Edits to a minibinder against an ImmA/IrrE family metallo-endopeptidase

The target was an ImmA/IrrE family metallo-endopeptidase from Bacillaceae.

Target sequence: MRSIETSQLLKVALDEGIVIEYWDFPPPLEAVYLFEPGLPPNIGLSKRILETPAYFRCVLAEELGHHFTTVGPCISRQTMSYHERLNVSKVEYKAMKWAAEFLIPFKDIKRAVLWECYWTQYHLAEYFDVTLEMIKFRLGLPDVIELVKYTKAAKYG

Starting binder sequence: MKDLTAAELRAANKEFWDQNYDRAAELLEENAGDDPEYNEDLDAAMQQVVQWFLDFLREKMLQ

All structures and binding effects described here were computed, and none was measured.

Trial 1 changed binder valine 50 to leucine, and the modelled interaction got stronger. From the binder's second helix, valine had touched the target's Val32, whereas leucine lay against Pro73, Cys74 and Ile75. The longer side chain probably fitted this largely nonpolar patch better. Binder Asn13 also gained hydrogen bonds to target Glu21 and Asn42. This variant became the working design.

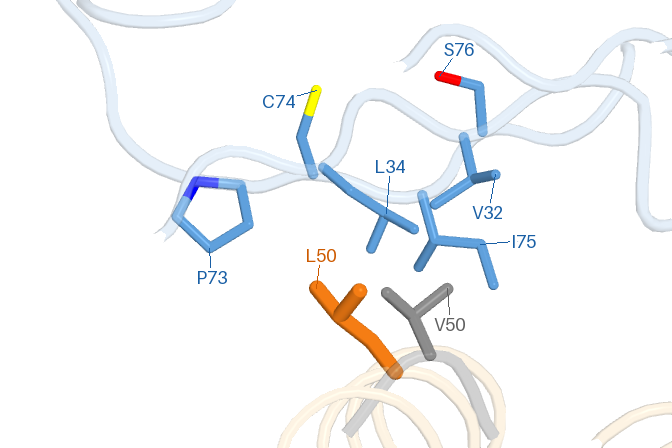
Valine 50 to leucine near target Val32, Pro73, Cys74 and Ile75, with the old side chain gray, the new one orange and target residues blue. Here and below, any dashes link polar atoms that lie close in one sampled model; the text follows the consensus of the predictions, so the two can differ.

Trial 2 changed aspartate 3 to glutamate and asparagine 39 to aspartate, leaving the modelled interaction about the same. Both loop positions behaved as before: residue 3 touched target Gly38, and residue 39 only grazed target Arg77, forming no salt bridge despite its new charge. Neither edit was kept.

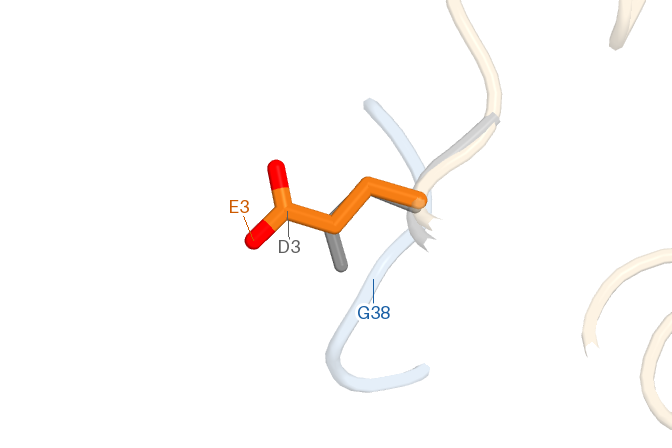
Aspartate 3 to glutamate beside target Gly38.

Trial 3 combined glutamate 37 to arginine with leucine 54 to phenylalanine. The modelled interaction became much weaker. In the binder's loop, Glu37 had hydrogen bonded to the backbone of target Met80 and Ser81; arginine gave up those bonds and touched Glu84 instead. Phe54 traded target Pro73 for Glu36 and Ile75. Either the charge reversal or the bulky ring could have been responsible, and both were dropped.

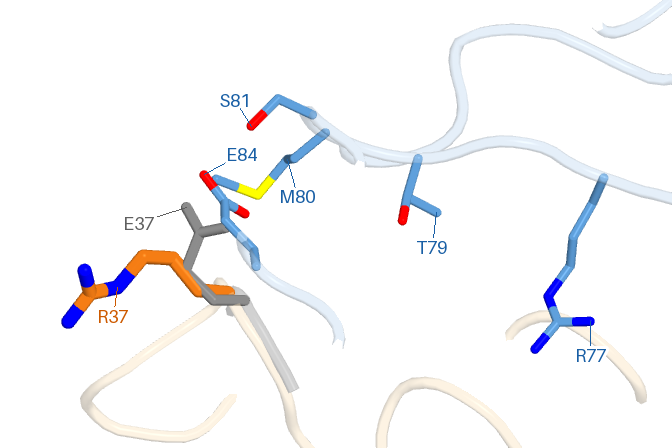
Glutamate 37 to arginine near target Met80, Ser81 and Glu84.

In trial 4, arginine 10 to proline and leucine 50 to glutamine together weakened the modelled interaction. Pro10 still touched target Glu21 but lost arginine's salt bridge to it, along with the Val19 contact and a hydrogen bond to the Ile20 backbone. Gln50 retained leucine's partners and added a hydrogen bond to the target's Cys74 backbone. Proline may have strained the first helix, or the amide may have suited the patch poorly. The pair was discarded.

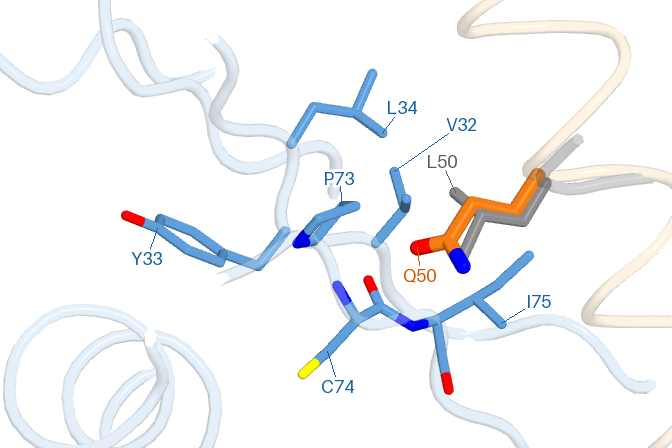
Leucine 50 to glutamine near target Pro73, Cys74 and Ile75.

Trial 5, leucine 50 to tyrosine, gave a much weaker modelled interaction. The ring still touched target Pro73 and Ile75, but it left Cys74 and extended to Val32 and Leu34. Binder Arg10 and Asn13 lost hydrogen bonds to the target, suggesting that the extra bulk disturbed the seating of the first helix. Leucine stayed.

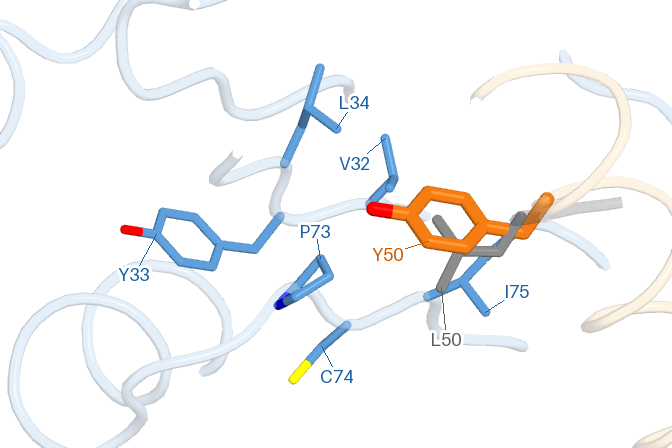
Leucine 50 to tyrosine among target Val32, Leu34, Pro73 and Ile75.

With leucine 9 to glutamine in trial 6, the modelled interaction weakened sharply. Leucine, on the first helix, had rested against target Val19, Pro40 and Asn42, while glutamine made no lasting contact. The binder's central loop also lost contacts with target Arg77 and Met80. A polar side chain apparently could not replace this hydrophobic anchor, and the edit was rejected.

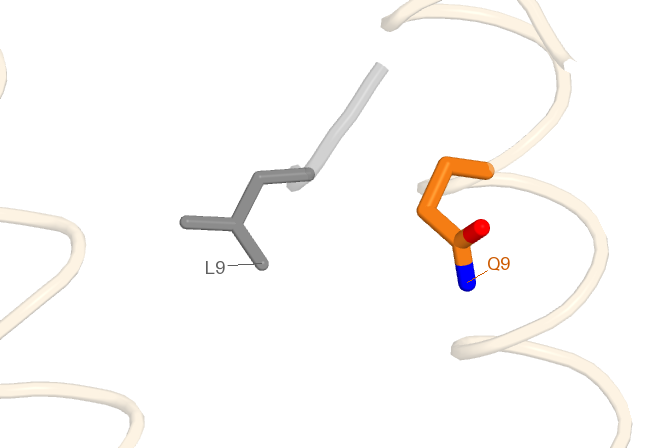
Leucine 9 to glutamine, with the old binder laid onto the new pose and no target residue close enough to be drawn.

Trial 7 changed alanine 6 to glycine, with no clear effect on the modelled interaction. Both residues only brushed target Val19 and Pro40, so the methyl group probably contributed little. The working design kept alanine.

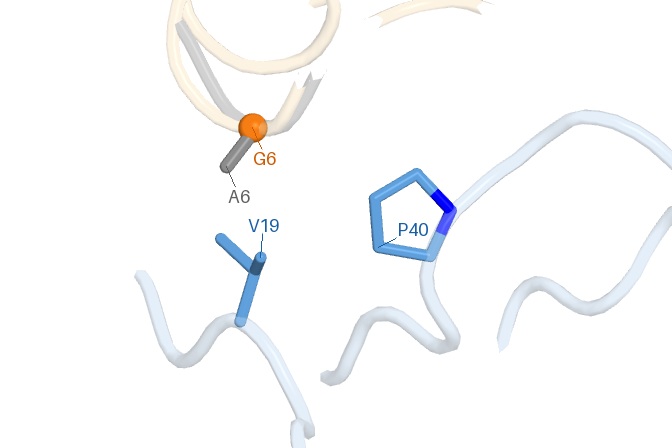
Alanine 6 to glycine near target Val19 and Pro40.

Trial 8 paired leucine 50 to asparagine with leucine 54 to glycine, and the modelled interaction got much weaker. The binder shifted on the target. Asn50 left the Pro73 to Ile75 patch for target Arg77, and Gly54 lost Pro73. Removing nonpolar side chains from successive helical turns probably loosened the fit, and glycine may also have destabilized the helix. The effects could not be separated, and neither edit was kept.

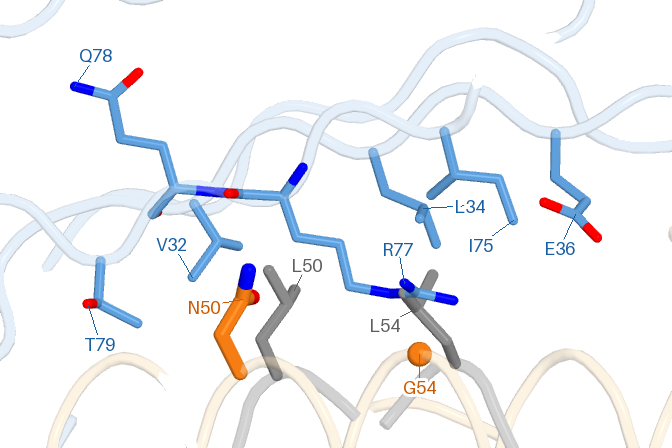
Leucine 50 to asparagine and leucine 54 to glycine near target Val32, Leu34, Ile75 and Arg77.

Leucine 50 to alanine, in trial 9, made the modelled interaction far weaker. Of leucine's target partners, alanine reached only Ile75, and binder Leu28, Glu37 and Leu42 lost contacts elsewhere. A methyl group seemed too small to cover the patch, so leucine remained.

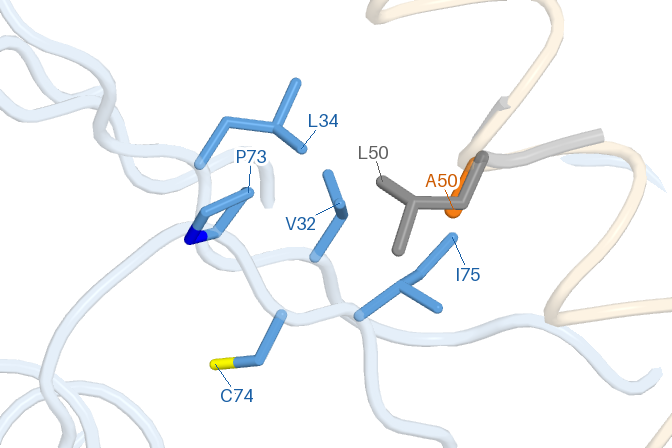
Leucine 50 to alanine near target Pro73, Cys74 and Ile75.

Trial 10 changed methionine 46 to lysine. The modelled interaction weakened greatly. From the second helix, methionine had spanned target Leu29, Ile75, Ser76 and Arg77. Lysine kept only Leu29 of these and picked up Pro28 as the binder moved to a different pose. A positive charge was probably unwelcome between nonpolar side chains and close to Arg77. Methionine was retained.

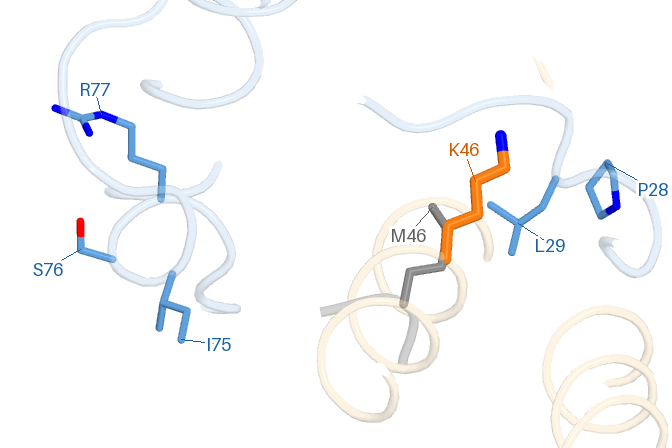
Methionine 46 to lysine near target Pro28, Leu29, Ile75, Ser76 and Arg77.

In trial 11, leucine 50 to phenylalanine left the modelled interaction much weaker. The ring touched target Val32 and Ile75 but lost Pro73 and Cys74, and binder Leu54 also came away from Pro73. Since phenylalanine lacks tyrosine's hydroxyl, ring size and shape were the likely problem for both. The edit was dropped.

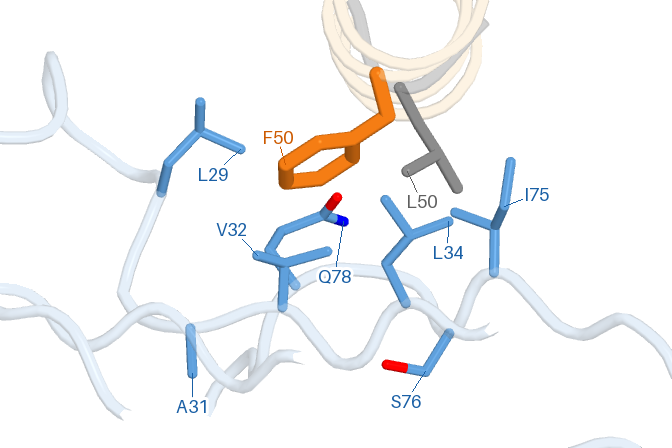
Leucine 50 to phenylalanine near target Val32, Leu34 and Ile75.

Trial 12 combined arginine 10 to methionine with methionine 61 to arginine, and the modelled interaction grew stronger. Met10 kept contact with target Val19 and Glu21, though without the salt bridge or the hydrogen bond to Ile20. Near the end of the second helix, Arg61 preserved methionine's contacts with target Gly38 and Leu39 and added a salt bridge to Glu36 and a hydrogen bond to the Pro37 backbone. Those polar bonds offered a plausible explanation, but neither edit was tested alone. Both entered the working design.

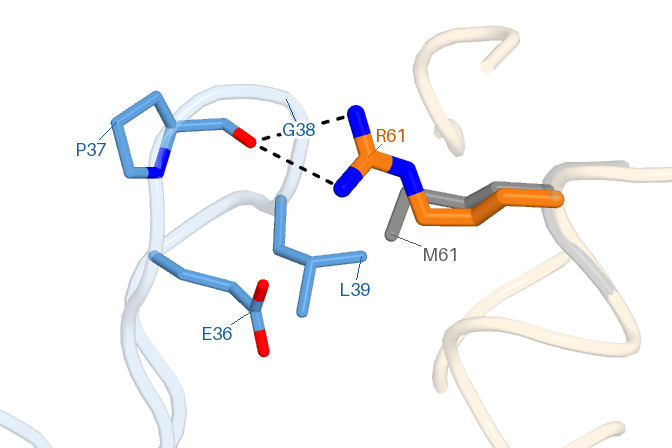
Methionine 61 to arginine beside target Glu36, Pro37, Gly38 and Leu39.

Trial 13 changed leucine 4 to tyrosine and methionine 46 to lysine, which greatly weakened the modelled interaction. Leu4 had touched target Leu39 and formed a backbone hydrogen bond with Gly38, but the variant could not be placed reliably on the target, so its contacts were uncertain. Lys46 had already been damaging alone and may have accounted for the result, leaving tyrosine's effect unknown. Both edits were rejected.

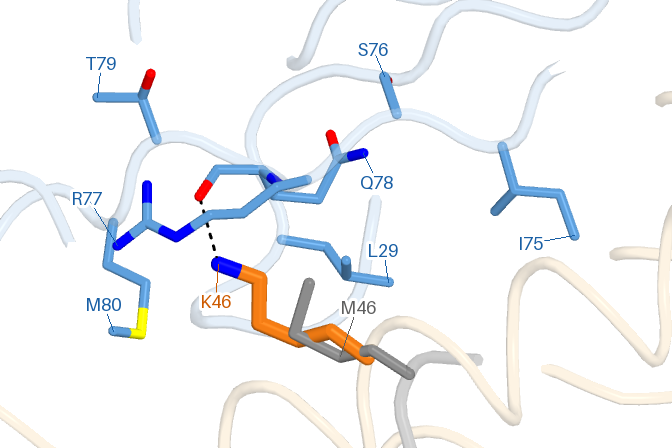
Methionine 46 to lysine near target Leu29, Ile75, Ser76 and Arg77.

After lysine 14 to arginine in trial 14, the modelled interaction was essentially unchanged. Both long, positively charged side chains lay against target Trp23 from the first helix and appeared interchangeable there. Lysine was kept.

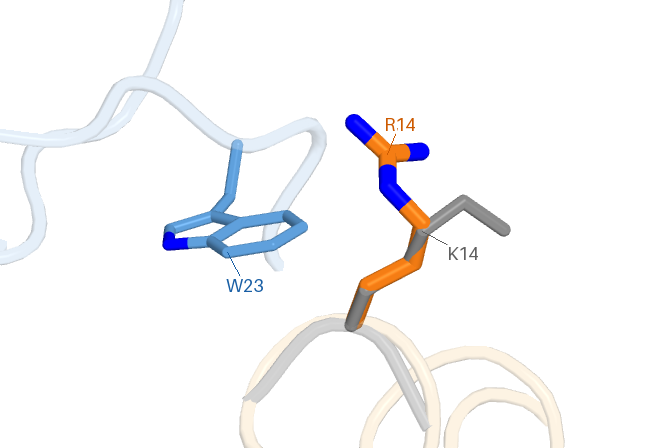
Lysine 14 to arginine beside target Trp23.

Trial 15 tested leucine 50 to alanine in the updated working design, and the modelled interaction got weaker, though less severely than in trial 9. Alanine again reached only target Ile75. Binder Leu9, Met46 and Gln47 gained contacts while others were lost, but these changes did not clearly explain the smaller penalty. Leucine stayed.

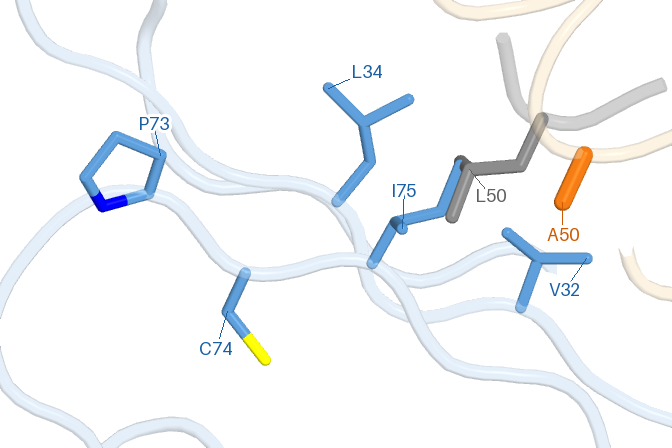
Leucine 50 to alanine near target Val32, Pro73, Cys74 and Ile75.

Trial 16, alanine 6 to arginine, left the modelled interaction about where it was. Arginine made fuller contact with target Val19 and Pro40 and hydrogen bonded to the Gly17 backbone, while binder Glu37 lost its bond to target Ser81. The added contacts brought no net benefit, and the edit was not adopted.

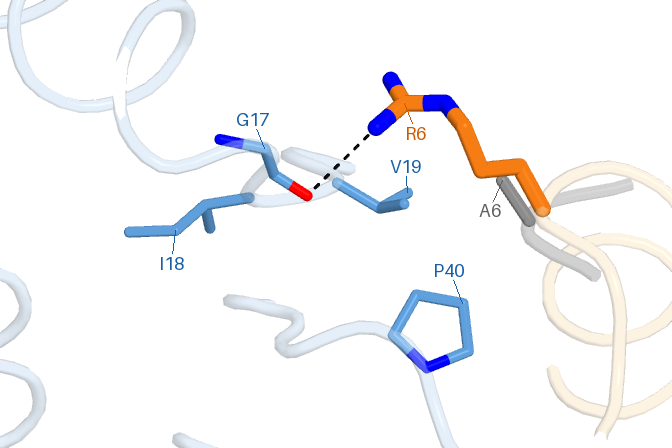
Alanine 6 to arginine near target Gly17, Val19 and Pro40.

The best design was therefore that of trial 12, carrying valine 50 to leucine, arginine 10 to methionine and methionine 61 to arginine. Its modelled interaction was far stronger than that of the starting binder, and its interface was predicted with confidence.

Final binder sequence: MKDLTAAELMAANKEFWDQNYDRAAELLEENAGDDPEYNEDLDAAMQQVLQWFLDFLREKRLQ

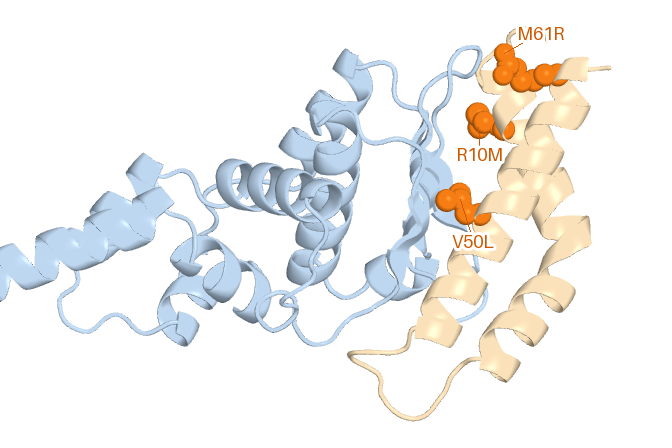
The final complex, with the target pale blue, the binder pale orange and side chains that differ from the start as orange spheres.

The predictions favored nonpolar side chains of medium size at three binder positions: Leu50 against target Pro73, Cys74 and Ile75; Met46 between target Leu29 and Ile75, beside Arg77; and Leu9 near target Pro40 and Asn42. Position 50 appeared selective for shape, with leucine preferred over the smaller valine and alanine and over aromatic rings. The predictions argued against lysine at 46 and glutamine at 9.

Around these anchors, they favored Arg61 facing target Glu36, in combination with Met10 against target Val19 and Glu21. Binder Asn13 hydrogen bonded to target Glu21, a bond absent from several much weaker variants. Binder Glu37 and Leu54 looked worth keeping, although they were changed only alongside other edits. Binder Trp17 and Tyr21 against target Phe25 and Pro26, and binder Asp43 paired with target Arg77, belonged to the modelled interface but went untested. Positions 3, 6, 14 and 39 tolerated the edits tried, with no predicted gain.